Side-chain changes in a minibinder designed against immunity protein 22

Target, immunity protein 22 from Alysiella filiformis (possibly a single domain of it): MLLTDVSKRMVAIWLGTCDRDSEAELQYMNKTGKRKSQLSKDLNSPIDLDLFLWQTTDNDEILPVEQLVKQLHCDYDVDEIVRVAKEKGVLAGNRMFSYHFSEFTENEPNKSYCGLTFIGNFKMF

Starting binder, 67 residues: MEDLIERFIRARREVKRIMREELGREIDKAQAVSIVIAVLRGKLLEKVPPRVHRELEREVRRIIYGQ

In silico complex, binder last:
Amino acid sequence: MLLTDVSKRMVAIWLGTCDRDSEAELQYMNKTGKRKSQLSKDLNSPIDLDLFLWQTTDNDEILPVEQLVKQLHCDYDVDEIVRVAKEKGVLAGNRMFSYHFSEFTENEPNKSYCGLTFIGNFKMF
Amino acid sequence: MEDLIERFIRARREVKRIMREELGREIDKAQAVSIVIAVLRGKLLEKVPPRVHRELEREVRRIIYGQ
Repeated sequence: MLLTDVSKRMVAIWLGTCDRDSEAELQYMNKTGKRKSQLSKDLNSPIDLDLFLWQTTDNDEILPVEQLVKQLHCDYDVDEIVRVAKEKGVLAGNRMFSYHFSEFTENEPNKSYCGLTFIGNFKMF
Repeated sequence: MEDLIERFIRARREVKRIMREELGREIDKAQAVSIVIAVLRGKLLEKVPPRVHRELEREVRRIIYGQ
């Protein structure tokens, strides 16, 4: 479940490798008419595009996680994010999702989010 | 009073304006957010001249901390 609280200055981070082609990835993220996107269902929350970022490496290149976060300008607590990612088996990828001013709590351990893994909640600044 | 999310969005827009006007660079939302966060965390901005870096730092901090 996603909870937004401005006072905590937290960001929820996902990292990994997209598991589908470009059309299916867009379908995962986007509403179909009035229906919730699968992304919104997976987060159990509406998606606020002012808080949510979906980032892709250049040419979908799969990079070691250290280079992935650098290319995607992951300027939060990068060392901790990389450490937790490796603990969760995310050693490389081509995507990062971030949801600002929010904390996420997984309902399902090891759930895949369009091929990405939820890494954790980290301090923004 | 403007809340912190509204200030964050405004800081993001101001970063985009400064990058366009001072460097002729059009940056996307993710890049602008990255610059806001980097500045608030005190990180150096690679490939940004010192004068523009100081302007970005000054304006982002003014917007976020309410000067």

The site combined the target's nonpolar Val6, Leu51, Leu53, Phe101, Met124 and Phe125 with the more polar Gln55, His73, Tyr76 and His100 and the acidic loop residues Asp50 and Asp75. The binder met it mainly through its first two helices. All structures and binding outcomes described here were computed, and none was measured. Each candidate was built on the current lead, initially the starting binder, and compared with it.

(1) R41Y changed a residue in the binder's second helix that hydrogen-bonded to the backbone of target Asp75 and Met124 and lay against Tyr76 and Phe125. Predicted binding was much weaker, and the change was dropped. The tyrosine touched target Asp75, Tyr76 and Met124 and bonded to the Lys123 backbone, but lost the original hydrogen bonds. A rigid ring probably could not reach these backbone groups as a flexible polar chain could.

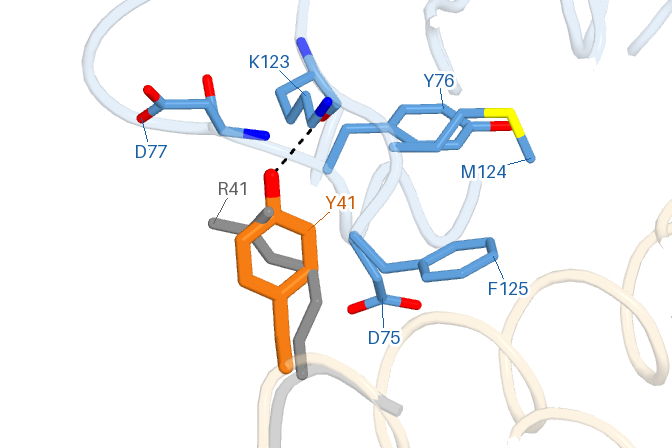
R41Y near target Asp75, Tyr76, Lys123 and Met124, with the old side chain gray, the new one orange and target residues blue. Only one of the repeated predictions is pictured each time, with dashes for its possible hydrogen bonds; the text goes by what most predictions agree on, which may be fewer bonds.

(2) In R12S+K29R, binder Arg12 had formed a salt bridge with target Asp50, while binder Lys29 had bonded to the target's Leu49 backbone and touched Leu53. Predicted binding was essentially unchanged, so the lead stood. Ser12 made no steady contact; Arg29 kept the lysine's contacts and also bonded to the backbone of target Phe52. Either the salt bridge mattered little or the changes offset each other.

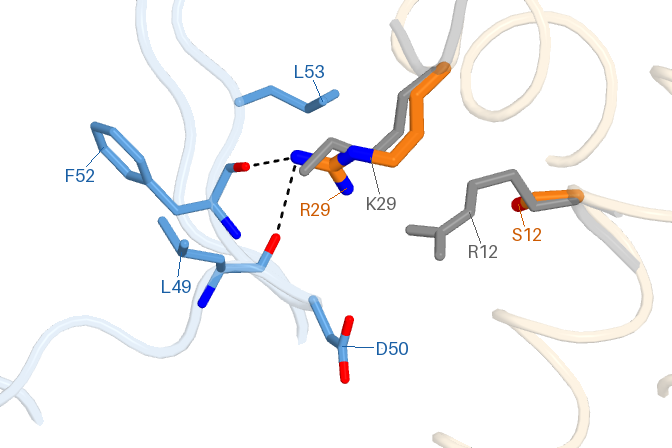
R12S+K29R with target Leu49, Asp50, Phe52 and Leu53.

(3) F8W+L40E replaced binder Phe8, which rested on target Phe101 and Met124, and binder Leu40, which rested on Phe125. The pair was computed to be strongly unfavorable and was discarded. Trp8 additionally reached target Leu51 and His100, and Glu40 still touched Phe125, but binder Ile64 lost that ring. Crowding by tryptophan or a charge against a nonpolar surface could each have been responsible.

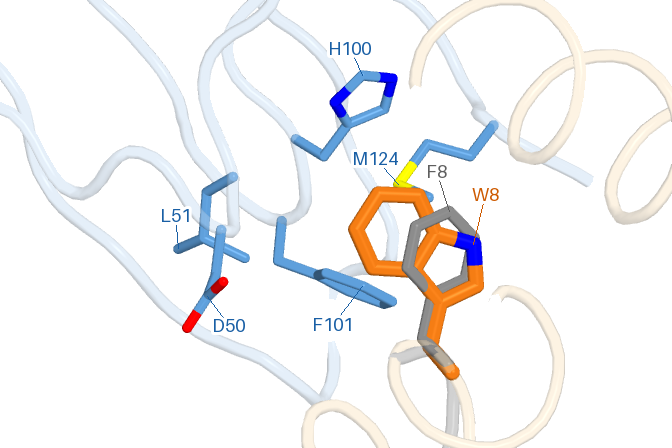
F8W among target Leu51, His100, Phe101 and Met124.

(4) I37R altered a second-helix residue nestled against target Asp75, Tyr76 and Met124. Predicted binding weakened, and isoleucine was retained. The arginine formed a salt bridge with target Asp75 and hydrogen bonds to Tyr76, His100 and the His73 backbone. However, it left Met124, and binder Lys43 lost its own salt bridge to Asp75. The new polar bonds apparently did not repay the lost packing and the cost of burying a charge.

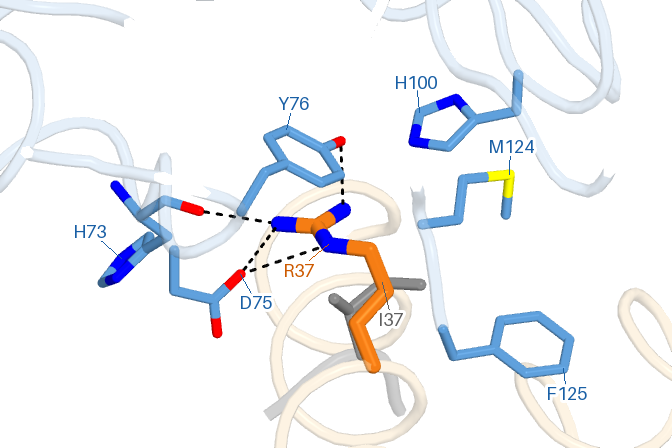
I37R with target His73, Asp75, Tyr76, His100 and Met124.

(5) R12Q+R41Q exchanged the binder arginine paired with target Asp50 and the one bonded to the target's Asp75 and Met124 backbone. The computed effect was neutral, and neither change was adopted. Gln12 had no steady partner, but Gln41 reproduced the arginine's hydrogen bonds and packing. This suggested that position 41 needed a flexible hydrogen-bond donor more than a positive charge.

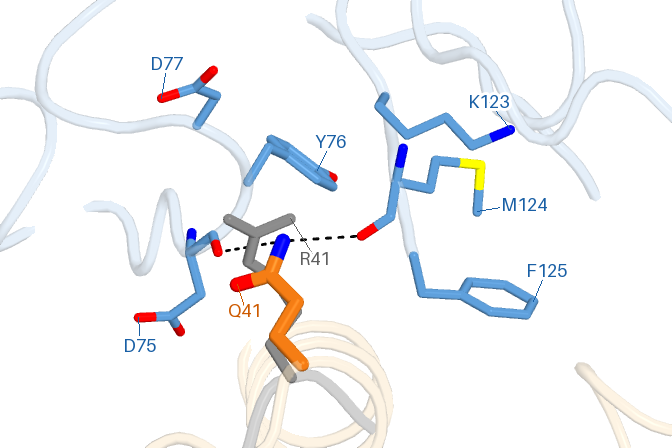
R41Q beside target Asp75, Tyr76, Met124 and Phe125.

(6) A30L enlarged a second-helix alanine that sat against Leu53 and Gln55 on a target strand. The change was computed to be highly unfavorable and was set aside. Leucine touched only Gln55, and binder Ser34 stopped packing against target His73. The helix probably approached too closely here to accommodate a bulky side chain.

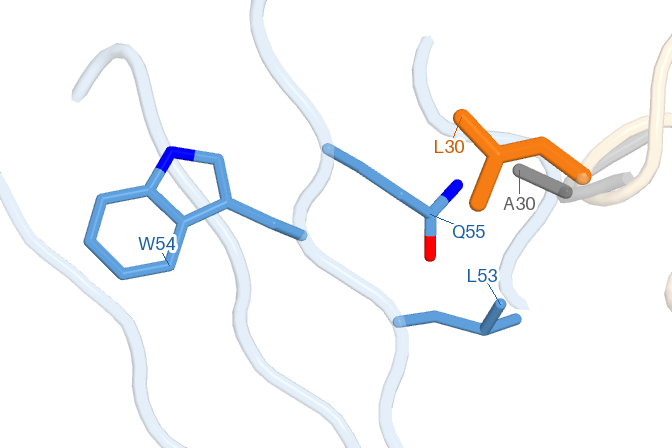
A30L facing target Leu53, Trp54 and Gln55.

(7) I9L+L40Y changed binder Ile9, next to target Asp50, and binder Leu40, next to Phe125. Predicted binding became far weaker, leaving the lead in place. Both new residues kept those partners, but binder Arg41 lost its hold on target Asp75 and Tyr76, and binder Ile64 lost Phe125. The larger tyrosine may have disturbed its neighbors, although it was not tested alone.

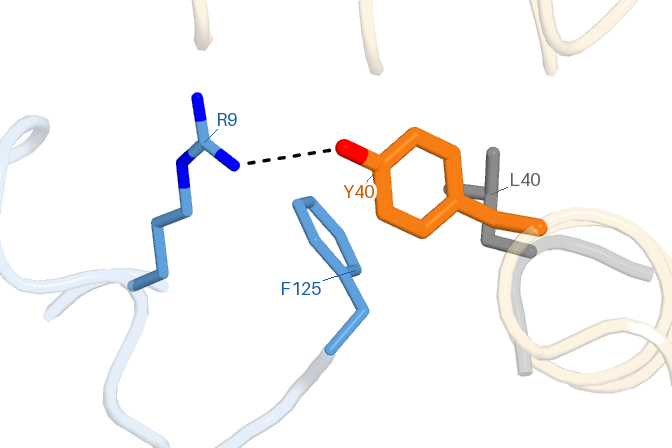
L40Y near target Arg9 and Phe125.

(8) V33T concerned a second-helix valine lying against target Leu53 and His100. Predicted binding was stronger, and this candidate became the current lead. Threonine kept both contacts, while binder Arg12 lost its salt bridge and binder Arg41 its bond to the target's Met124 backbone. A hydroxyl on a valine-sized frame may have suited the polar histidine, but the contacts did not explain the gain.

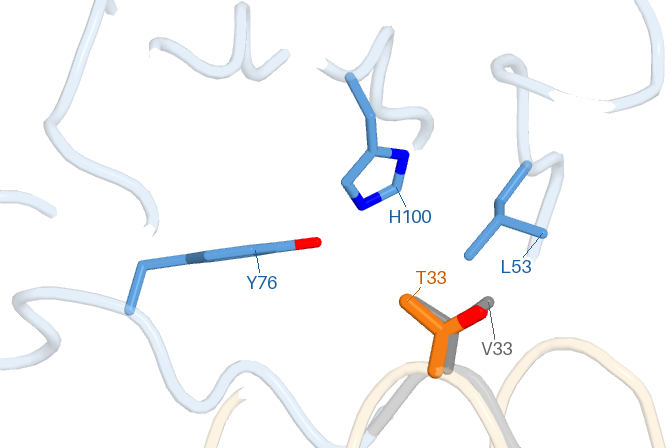
V33T with target Leu53, Tyr76 and His100.

(9) In Q31E+A38L, binder Gln31 had only grazed target His73, and binder Ala38 had touched Asp75. The pair was computed to be favorable, and both changes were carried forward. Glu31 settled against His73, Leu38 stayed on Asp75, and binder Arg41 gained a bond to the target's Tyr76 backbone, although binder Ile37 lost Asp75 and Ile64 lost Phe125. An acid beside histidine and fuller coverage of the target loop were both plausible contributors.

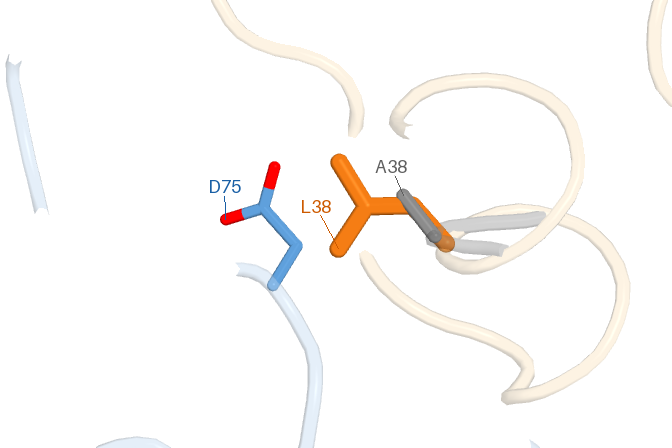
A38L beside target Asp75.

(10) L40I swapped the binder leucine on target Phe125 for its isomer. This gave weaker predicted binding, so leucine stayed. Isoleucine still touched Phe125, and the contacts offered no explanation. Branching nearer the backbone may have fitted the ring or the helix less well, consistent with the weaker predictions for the pairs containing Glu40 or Tyr40.

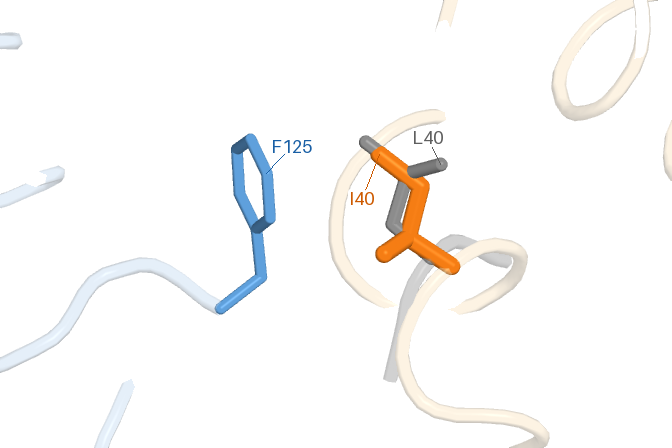
L40I against target Phe125.

(11) I9L+K16M changed two residues in the binder's first helix: Ile9, which touched target Asp50, and Lys16, which had no steady target contact. Predicted binding strengthened, and the candidate took over as the current lead. Leu9 remained on Asp50, Met16 stayed clear of the target, and binder Phe8 gained target Phe125. Either change might have adjusted how the helix sat. The result also pointed toward Tyr40 as the likelier liability in candidate 7.

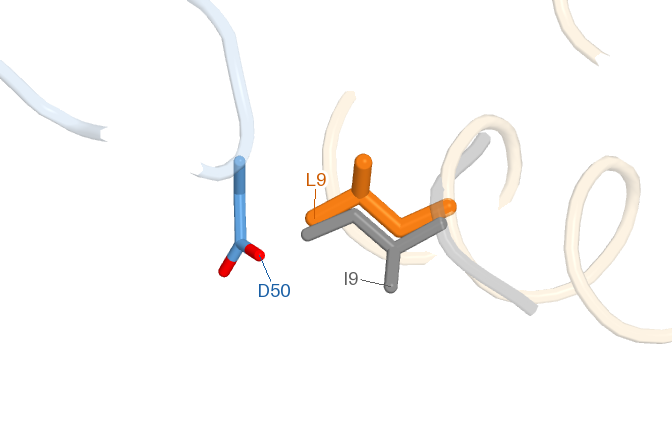
I9L next to target Asp50.

(12) L9V+R41E replaced binder Leu9, on target Asp50, and binder Arg41, which now bonded to the target's Asp75 and Tyr76 backbone and packed against Tyr76 and Phe125. The combination was computed to be unfavorable and was not kept. Val9 still touched Asp50, but Glu41 retained only Phe125, and binder Ile37 lost target Tyr76. Unlike arginine or glutamine, glutamate cannot donate hydrogen bonds to backbone carbonyls, and Asp75 may have repelled it. A contribution from valine could not be excluded.

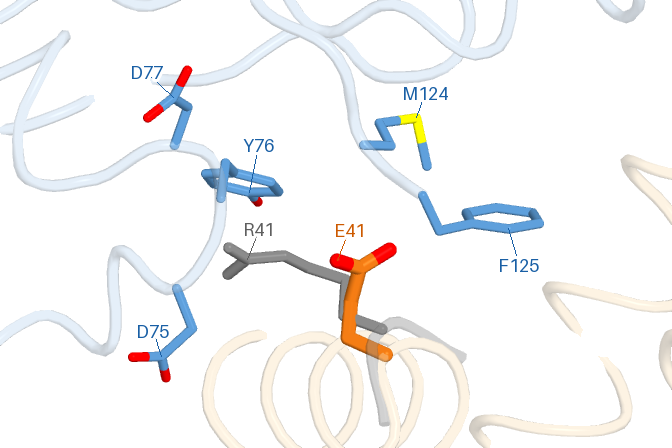
R41E near target Asp75, Tyr76, Asp77 and Phe125.

(13) Q67E changed the binder's last residue, which had no steady target contact. Predicted binding stayed about the same, as did the lead. Glutamate likewise found no partner, presumably lying too far away for its charge to matter.

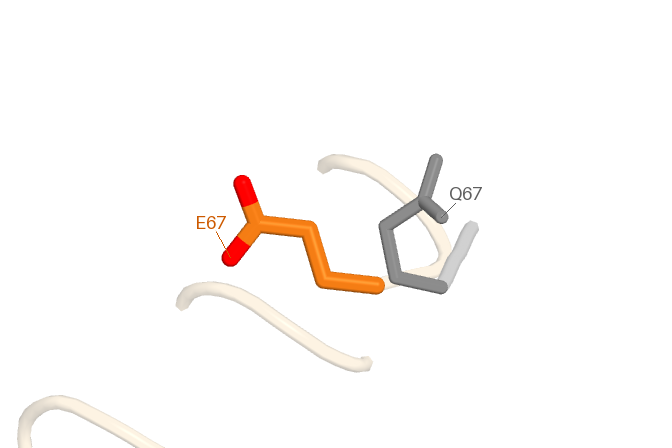
Q67E, with no target residue close enough to be drawn.

(14) I37V+L44P shortened binder Ile37, which touched target Tyr76 and Met124, and replaced binder Leu44, a loop residue without steady target contact. The pair was computed to be roughly neutral and was not adopted. Val37 kept Tyr76 but lost Met124, and Pro44 engaged nothing. Position 37 appeared to tolerate a smaller nonpolar residue better than it had a long, charged one.

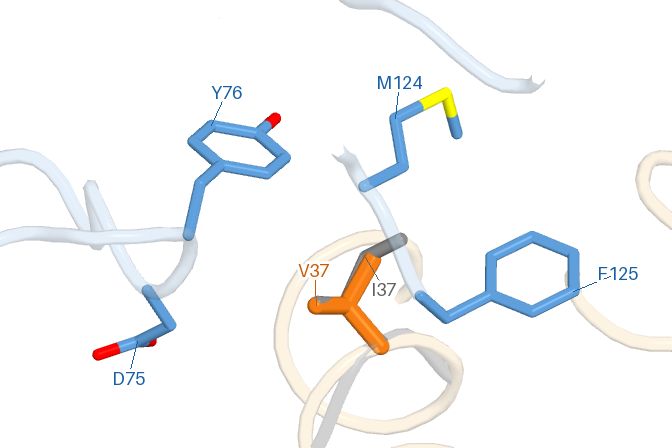
I37V with target Asp75, Tyr76, Met124 and Phe125.

(15) R7K+L44P involved binder Arg7 in the first helix and Leu44 in the loop, neither steadily touching the target. No appreciable difference in predicted binding followed, and the lead was retained. The replacements also stayed off the target, which probably accounted for the result, although binder Arg41 no longer packed against target Tyr76.

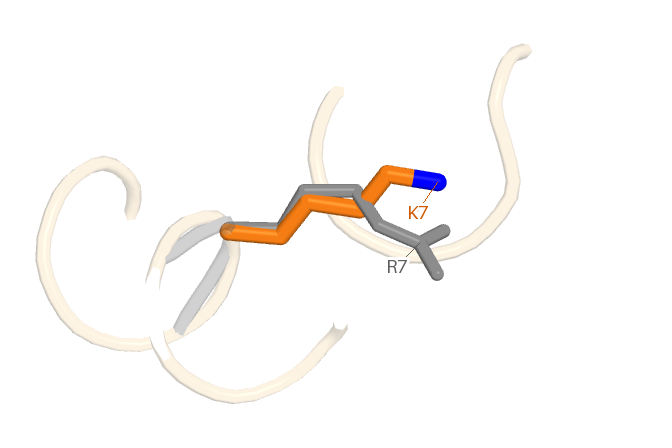
R7K, with no target residue within drawing range.

(16) L9Y put an aromatic ring in place of the binder leucine adjoining target Asp50. Predicted binding was markedly weaker, and the change was rejected. Tyrosine touched both Asp50 and Leu51, but binder Phe8 lost target Phe125 and binder Lys29 lost Leu53. The ring probably exceeded the space available and displaced contacts on both helices.

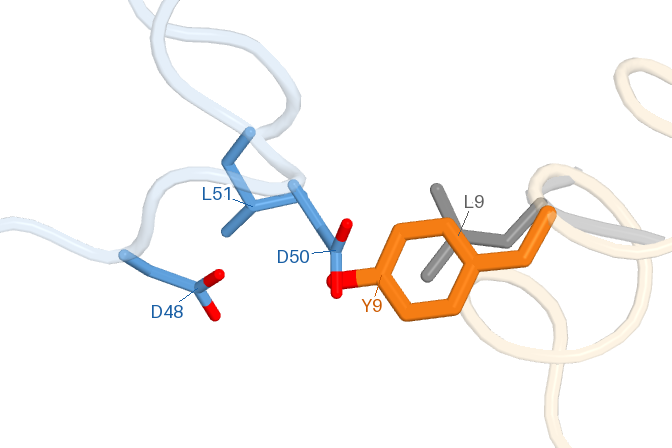
L9Y with target Asp48, Asp50 and Leu51.

The best design overall was candidate 11, which carried I9L+K16M+Q31E+V33T+A38L. Its predicted binding was much stronger than that of the starting binder, and its interface was modelled with confidence.

Final binder: MEDLIERFLRARREVMRIMREELGREIDKAEATSIVILVLRGKLLEKVPPRVHRELEREVRRIIYGQ

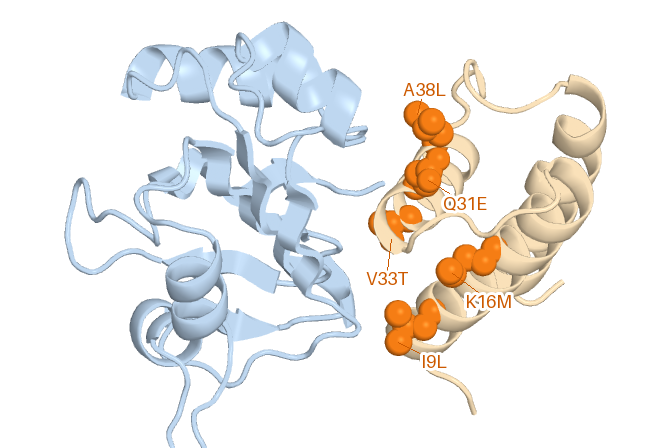
The final complex, with the target pale blue, the binder pale orange and side chains differing from the start as orange spheres.

The predictions favored a binder that covered the target's nonpolar surface without crowding it. Binder Leu4, Ile5 and Phe8 together covered target Val6, Leu51, Phe101, Met124 and Phe125, while leucine was the preferred residue at position 40, against Phe125. The target's Leu53, Gln55 and His100 were best met by small side chains, binder Ala30 and Thr33, and its Tyr76 by a compact nonpolar one, isoleucine or valine at 37. Around target Asp75, the favored design placed hydrogen-bonding Ser34 and a flexible donor at 41, where glutamine appeared able to stand in for arginine. Binder Glu31 with Leu38, and Leu9 with Met16, were favored as pairs, with individual contributions unresolved. A salt bridge to target Asp50 seemed dispensable.

The predictions disfavored tyrosine at binder positions 9 and 41, leucine at 30, arginine at 37 and isoleucine at 40. Trp8, Val9, Glu40, Tyr40 and Glu41 were suspect, having appeared only in unfavorable pairs. Additional contacts did not ensure stronger predicted binding, especially when they displaced those of neighboring residues.